Designing a minibinder against a Vibrio GatB/YqeY domain protein

A tyrosine on one of its helices is the only aromatic residue at the binding site on this target, a GatB/YqeY domain-containing protein from Vibrio. All structures and outcomes below came from computation, and none was measured in an experiment.

The target sequence: MNMYQRLRNEKVRALKEKDSVAKRLIPYVLSMANTKDGLVGGSAGAEPSDAAIFDSINKTISANKDLLENKECANLRAEIAFLETLLPDVMGEDELRKVMSELQFETIGDAMKQLSQQYPGKFEKPMASKIAREML

The starting binder, 73 residues long: GTERLEKLLKQLEEVYAQAIAELLNAGRLKDAIALSRKVIRLFPQGKVGQEAVDDAVTQAEYLIDKYREFMSQ

Modelled complex:
């Protein structure tokens, strides 16, 4: 699932849960991503790239952090927290070991395939390979 | 003929879309809106001008609300 579809799903969730932070941020992130990809005026059928969406997310986080240097503001921190859930987190060794211990695999290749399906972009391949070798 | 003119007009509208995107990327929201309104007048049957206004308004409304909340605290 690409980031555009993920944001569409998040918009549905935000409406159901009355998440005012996500409701306000998602249209802005998508509009900024459209301008980054040169899709302004391309209509609702245009889909910005994952790279443009991540760029828009990171720019918004950076802008909020700059404002927070001047004074504390709970709303800006709530925005950062939501946006960070959308960024790919690379799992540290302990977390990666935990998720890999729940997998069933007989080869390193099988482990890497399952991780790529379940945690795309969220792990370092050399670390996962090392852990997989230790678990076999 | 008519097909050649339609192709040139579509190309021109796309050039305006790119120019508006550059203004929005630069944070020049007022300029982006002004250019978008020109595009609406030039291409009354096109979608680029109106959709560019919608993008600019979306971005402006979020920023205005965010900064007003920040300044009020």
């Amino acid at each position: 699932m690409n980031m555009y579809q993920r944001l569409r799903n998040e918009k549905v969730r935000a409406l159901k849960e009355k998440d005012s932070v996500a409701k306000r941020l998602i249209p802005y992130v998508l509009s900024m991503a459209n301008t980054k990809d040169g899709l302004v005026g391309g209509s609702a059928g245009a889909e910005p790239s994952d790279a443009a969406i991540f760029d828009s997310i990171n720019k918004t986080i950076s802008a909020n952090k700059d404002l927070l240097e001047n004074k504390e503001c709970a709303n800006l921190r709530a925005e950062i927290a939501f946006l960070e859930t959308l960024l790919p987190d690379v799992m540290g060794e302990d977390e990666l070991r935990k998720v890999m211990s729940e997998l069933q695999f007989e080869t390193i290749g099988d482990a890497m395939k399952q991780l790529s399906q379940q945690y795309p972009g969220k792990f370092e391949k050399p670390m996962a390979s090392k852990i997989a070798r230790e678990m076999l | 003929g008519t097909e050649r003119l339609e192709k040139l007009l579509k190309q021109l509208e796309e050039v305006y879309a790119q120019a508006i995107a550059e203004l929005l990327n630069a944070g020049r929201l007022k300029d982006a809106i002004a250019l978008s309104r020109k595009v609406i007048r030039l291409f009354p049957q096109g979608k680029v001008g109106q959709e560019a206004v919608d993008d600019a308004v979306t971005q402006a409304e979020y920023l205005i609300d965010k900064y007003r909340e920040f300044m009020s605290q």

The binder's third helix lay across that tyrosine, target Y28, reaching from target S31 to L67 and L76. The end of its first helix and the following loop met target T35 and V40. Each round made replacements in the binder and was compared with the baseline, the best design up to that point.

Round 1. Q18S/L24I/E69M/F70I ranked far worse. Binder F70 had rested against target L67, K71, C73 and L76, and binder E69 had formed a salt bridge with target R24. Isoleucine lacks the broad ring and methionine the charge, but the variant could not be placed reliably, so its contacts were unknown.

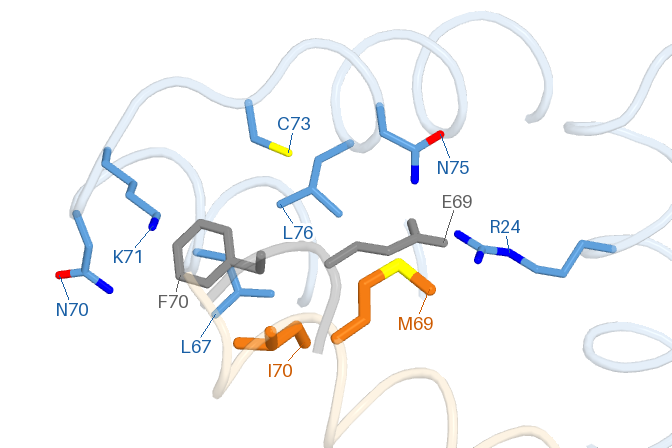
F70I and E69M, overlaid on the baseline's pose near target R24, L67 and L76, with old side chains gray, new ones orange and target residues blue. These views use one predicted model apiece and draw its polar contacts as dashes; the text goes by what most predictions agree on, which may be fewer bonds.

Round 2. A17P/Q45A/E51K/Q59M was predicted to bind worse. Binder M59 kept glutamine's packing against target Y28, S31 and M32 but lost its hydrogen bonds to S31. Binder K51 only grazed target N34, and binder A21 and L24 left target V40. Proline may also have distorted the first helix.

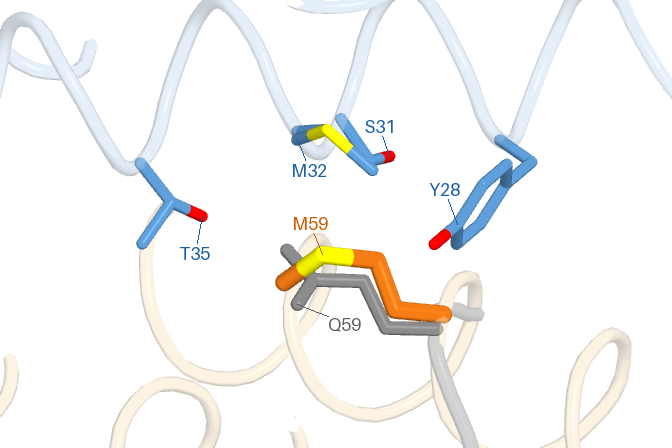
Q59M beside target Y28, S31 and M32.

Round 3. With Y62M/L63S/K66E/E69D, the modelled interaction got much weaker. No dependable pose emerged. Binder Y62 had nestled among target R24, L25 and Y28 and hydrogen-bonded to target E79, while binder L63 had leaned on target Y28. Thinning this nonpolar cluster and adding an acid near target E79 were both plausible causes.

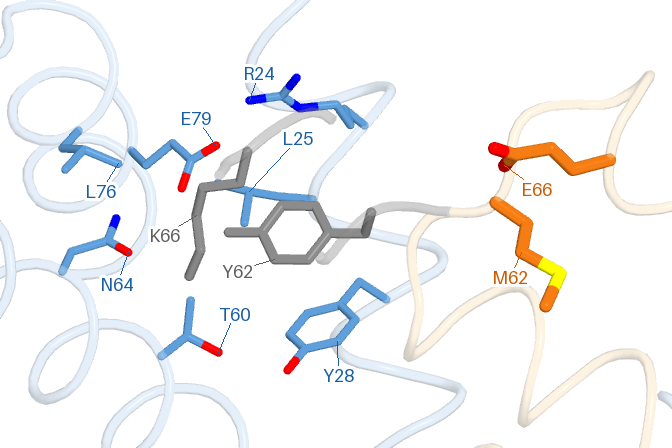
Y62M and K66E, overlaid on the baseline's pose near target Y28, N64 and E79.

Round 4. L24K/F70V ranked far worse, and its placement was uncertain. Lysine put a charge where binder L24 had touched target T35 and V40. Valine was probably too short to span target L67, C73 and L76 as binder F70 had. Either could have been responsible.

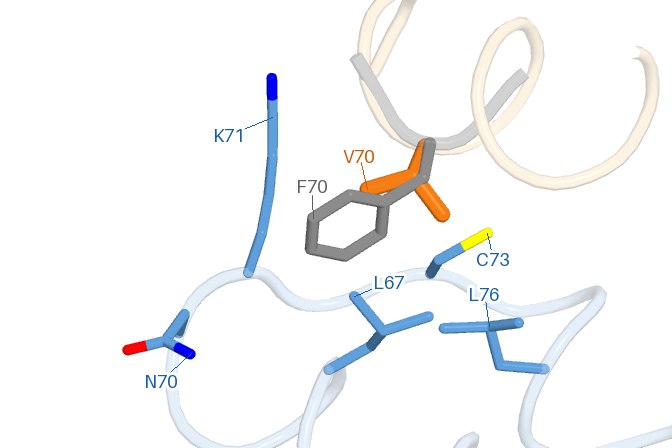
F70V near target L67, C73 and L76.

Round 5. Q18R/A21S/Y67W/E69D left predicted binding about the same and was not kept. Binder D69 preserved the salt bridge to target R24, though not the hydrogen bond to target N75. Binder S21 and W67 only brushed target V40 and L67, respectively, suggesting that close packing there mattered little.

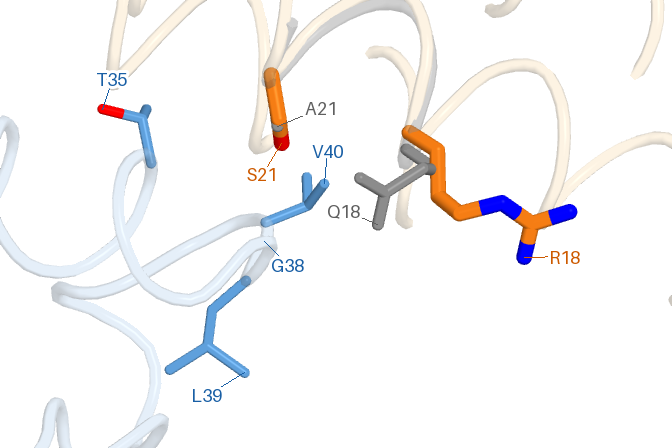
A21S and Q18R, with target T35, G38, L39 and V40.

Round 6. A21D/Y62R was predicted to bind far worse, with no trustworthy pose. Binder A21 had sat against the nonpolar target V40, a poor neighbour for aspartate. Arginine at binder position 62 might have paired with target E79, but it also traded a ring for a positive charge beside target R24.

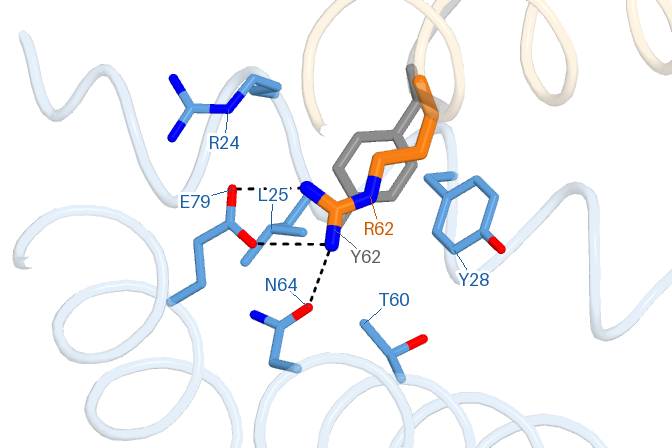
Y62R among target R24, L25, Y28 and E79.

Round 7. K47L/Q59F/Y62V/L63R made the modelled interaction much weaker. Binder Q59, Y62 and L63 had all surrounded target Y28, and each now had a very different size or polarity. Valine could hardly reach target E79, let alone hydrogen-bond to it. Without a reliable pose, these remained inferences.

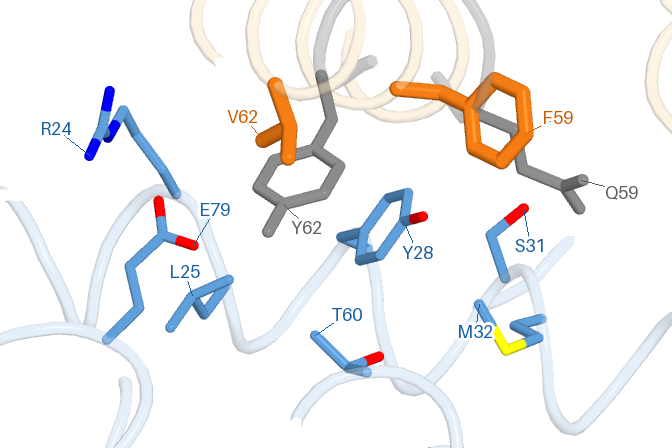
Y62V and Q59F around target Y28, S31 and E79.

Round 8. V48A/E51A/D55G/Y62R ranked far worse and gave no credible pose. Besides removing the ring of binder Y62, it trimmed side chains that had met target G41, G42 and S31. Glycine may also have loosened the binder's third helix.

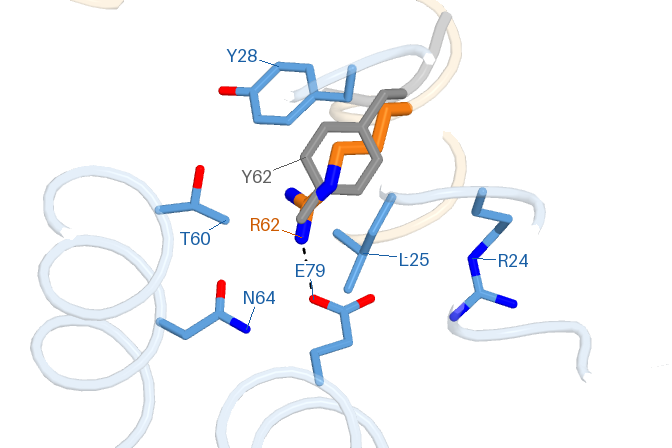
Y62R with target R24, Y28, N64 and E79.

Round 9. For A52Q/F70M, the modelled interaction got weaker. Binder M70 retained the contact with target L67 and the backbone hydrogen bond to target K71, but no longer packed against K71, C73 or L76. A flexible chain apparently covered this patch less well than a ring. However, binder Q52 made no lasting contact, and binder A21 and L24 slipped off target V40, so the blame may have been shared.

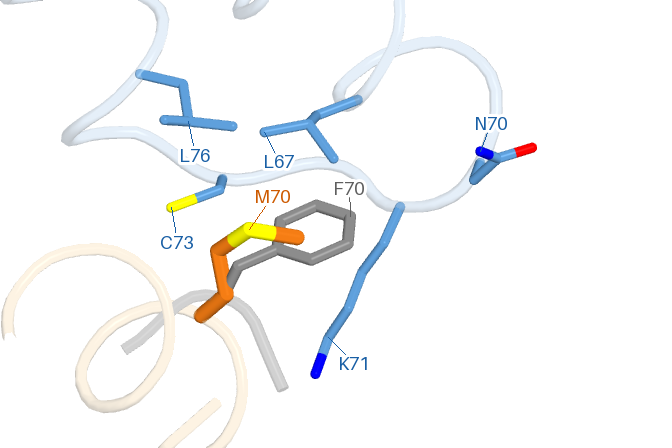
F70M beside target L67, K71, C73 and L76.

Round 10. A17D/E51Q/D55T/E69H ranked about level with the baseline, which stayed. Binder D17 and T55 gained hydrogen bonds to the backbone of target G41 and V40, respectively, and binder Q51 kept glutamate's contacts. Binder H69 gave up the salt bridge to target R24. Either the gains offset that loss or the bridge contributed little.

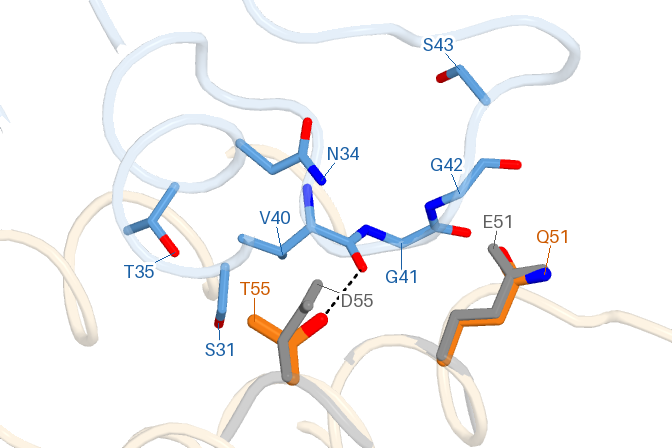
D55T and E51Q near target S31, V40, G41 and G42.

Round 11. L24I/E51D/Y62E/K66E was predicted to bind far worse. The variant could not be positioned with confidence. Binder Y62 had hydrogen-bonded to target E79 and binder K66 to target N64, so two glutamates here probably cost those bonds and crowded negative charge near E79.

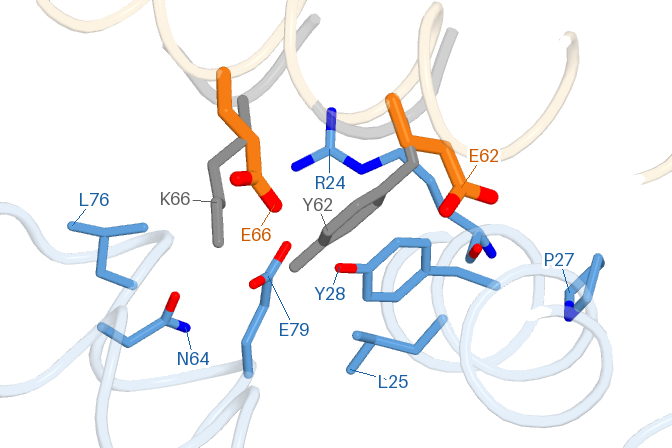
Y62E and K66E, overlaid on the baseline's pose near target Y28, N64 and E79.

Round 12. K38R/E51K was predicted to bind better and became the baseline. Binder K51 lost glutamate's hydrogen bond to target G42 but stretched along target L39, V40 and G41, a loop that suits lysine's long hydrocarbon stem. Binder A17 and V48 took over from A21 and L24 against target V40. Binder R38 made no steady contact, which pointed toward K51, although E51K had also been part of the weaker round 2 variant.

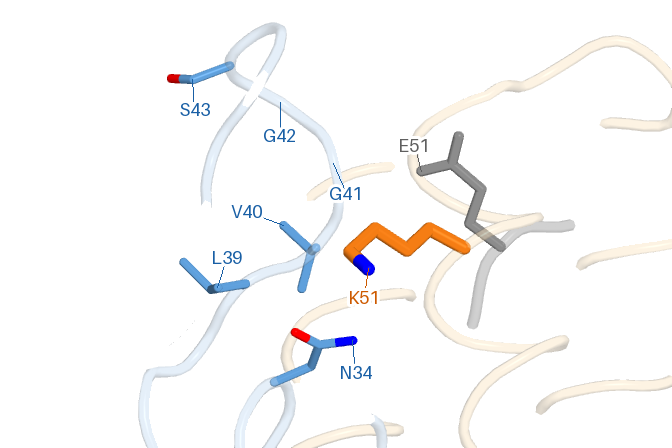
E51K along target L39, V40 and G41.

Round 13. V39I/Q59M ranked far worse. Binder I39, like the valine, had no lasting contact with the target. Binder M59 again packed against target Y28, S31 and M32 without hydrogen bonds, while binder D55 lost its backbone bond to target S31 and its contact with target T35. In this setting, the polar contacts around S31 may have mattered.

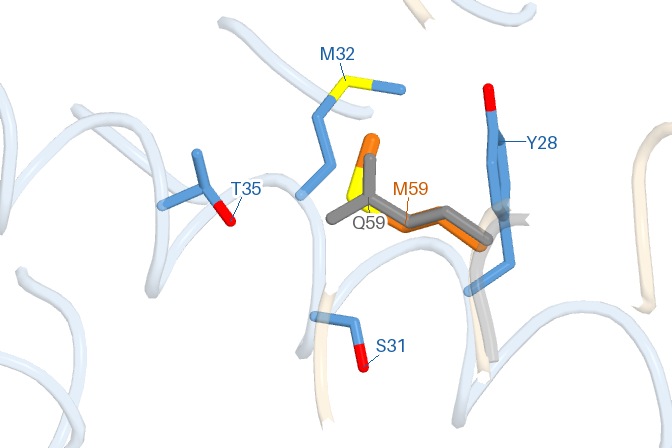
Q59M with target Y28, S31, M32 and T35.

Round 14. Y62H/L63F left the modelled interaction much weaker. Binder H62 kept only target Y28, losing R24, L25 and E79, and binder F63 lost leucine's contact with that tyrosine. A new salt bridge from binder K66 to target E79 did not compensate. Aromatic character alone seemed insufficient without the right reach and shape.

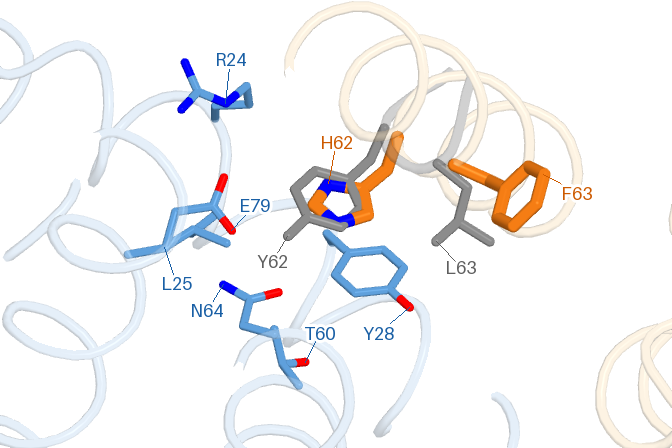
Y62H and L63F near target R24, L25, Y28 and E79.

Round 15. L23G/L42E/D55N/Q59M was predicted to bind far better and was carried forward as the baseline. Binder L24 moved from target T35 to L67 and N70, and binder N25 now hydrogen-bonded to target D66. Glycine's flexibility at binder position 23 may have allowed this rearrangement. Binder N55 hydrogen-bonded to target S31, M59 packed as in earlier rounds, and E42 made no steady contact. Since Q59M had accompanied two losses, its effect probably depended on its surroundings, and no single replacement could be credited.

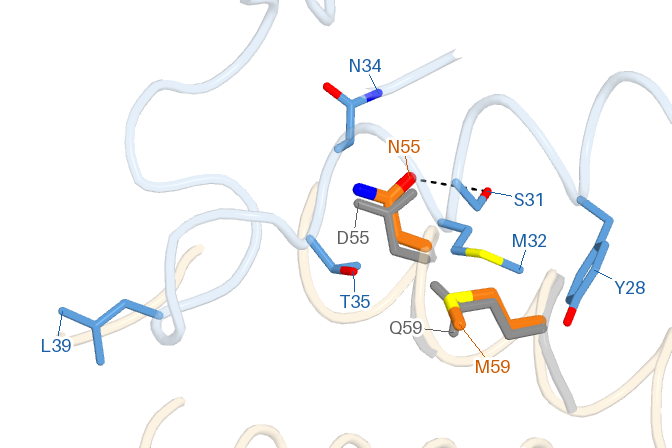
Q59M and D55N beside target Y28, S31 and M32.

Round 16. L24V/E42M barely changed the ranking and was set aside. The shorter binder V24 only skimmed target L67 and N70, and binder N25 lost its bond to target D66, while binder F70 gained contact with target N70. Binder M42 stayed out of the interface. The loop's exact contacts appeared negotiable.

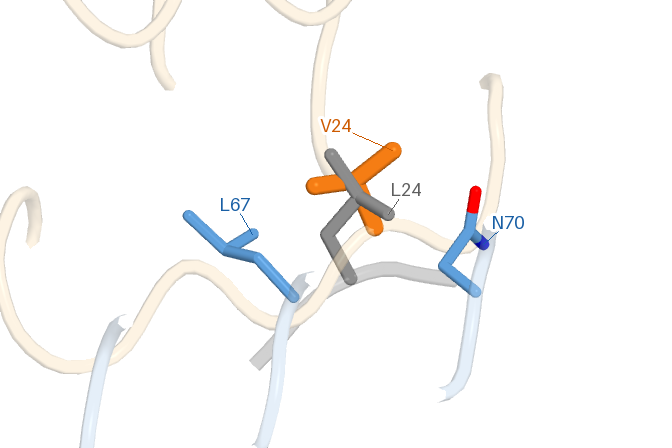
L24V next to target L67 and N70.

Round 17. With L24I/L35F/V39A/E42G, predicted binding was essentially unchanged, and the baseline stood. Binder I24 matched leucine's contacts with target L67 and N70. Binder F35 kept target T35 and exchanged V40 for L39, one nonpolar neighbour for another. Binder A39 and G42 had no steady target partners.

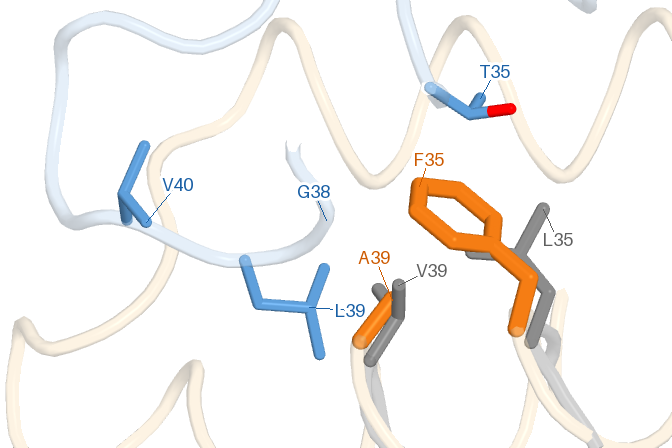
L35F and V39A near target T35, L39 and V40.

Round 18. R28E/N55M ranked about the same and was not adopted. Binder E28 removed a like-charge pairing with target K59 and hydrogen-bonded to target Y28. Binder M55 packed against target S31 and N34 but lost asparagine's hydrogen bond, and binder T58 drew away from target S31. These effects may have cancelled.

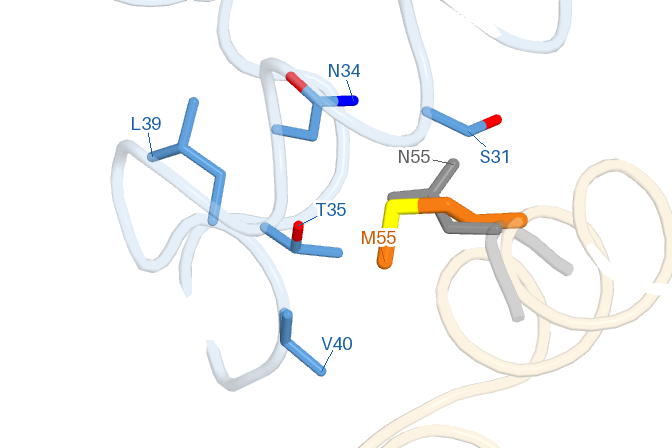
N55M beside target S31 and N34.

Round 19. L35V/Q73V left the modelled interaction about as strong, so the baseline remained. Binder V35 still touched target T35 but no longer V40, and binder V73 lost a backbone hydrogen bond to target K71. Packing shifted too, with binder R28 replacing M59 against target M32. Neither edited position seemed demanding.

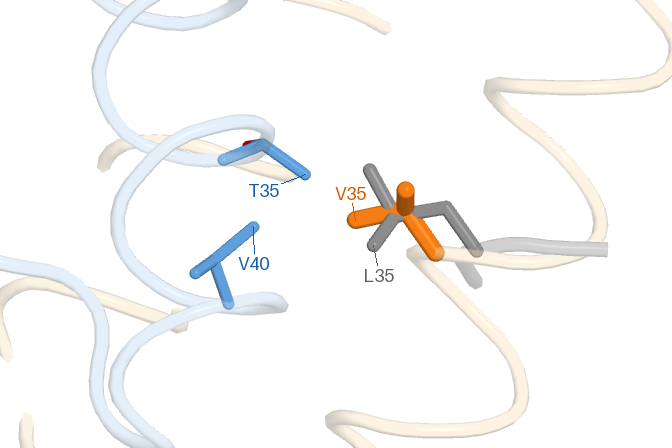
L35V with target T35 and V40.

The best design overall came from round 15 and carried L23G/K38R/L42E/E51K/D55N/Q59M. It had a confidently modelled interface and was predicted to bind far better than the start.

Its sequence: GTERLEKLLKQLEEVYAQAIAEGLNAGRLKDAIALSRRVIREFPQGKVGQKAVDNAVTMAEYLIDKYREFMSQ

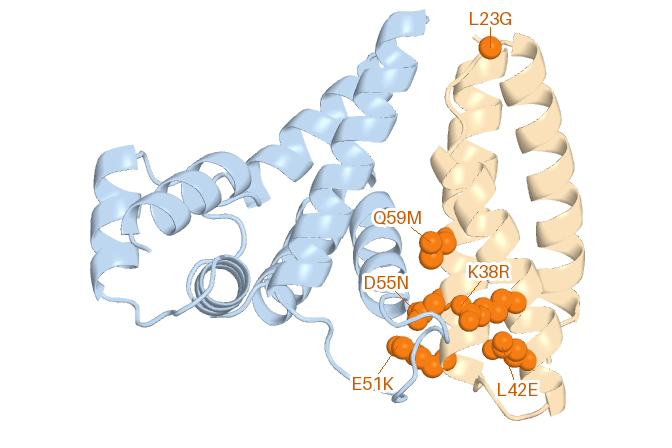
The final complex, with the target pale blue, the binder pale orange and side chains that differ from the start as orange spheres.

Taken together, the predictions favored two aromatic anchors on the binder's third helix. Binder Y62 fitted among target R24, L25 and Y28 and offered its hydroxyl to target E79, while binder F70 covered target L67, K71, C73 and L76. Every variant that replaced either ranked worse, although neither was ever changed alone. Between them, the favored design kept leucine at binder position 63 against target Y28, and lysine at 66 for target N64 and E79.

Around target S31, the predictions favored binder N55 with M59, in a design that also had G23 and K51 and whose loop met target D66, L67 and N70. Binder positions 24 and 35 accepted several nonpolar side chains, and 42 and 69 were also tolerant. The modelled results argued against shrinking either anchor, placing charge at binder position 62, putting an acid at 66, or using M59 without the replacements that accompanied it in the best design.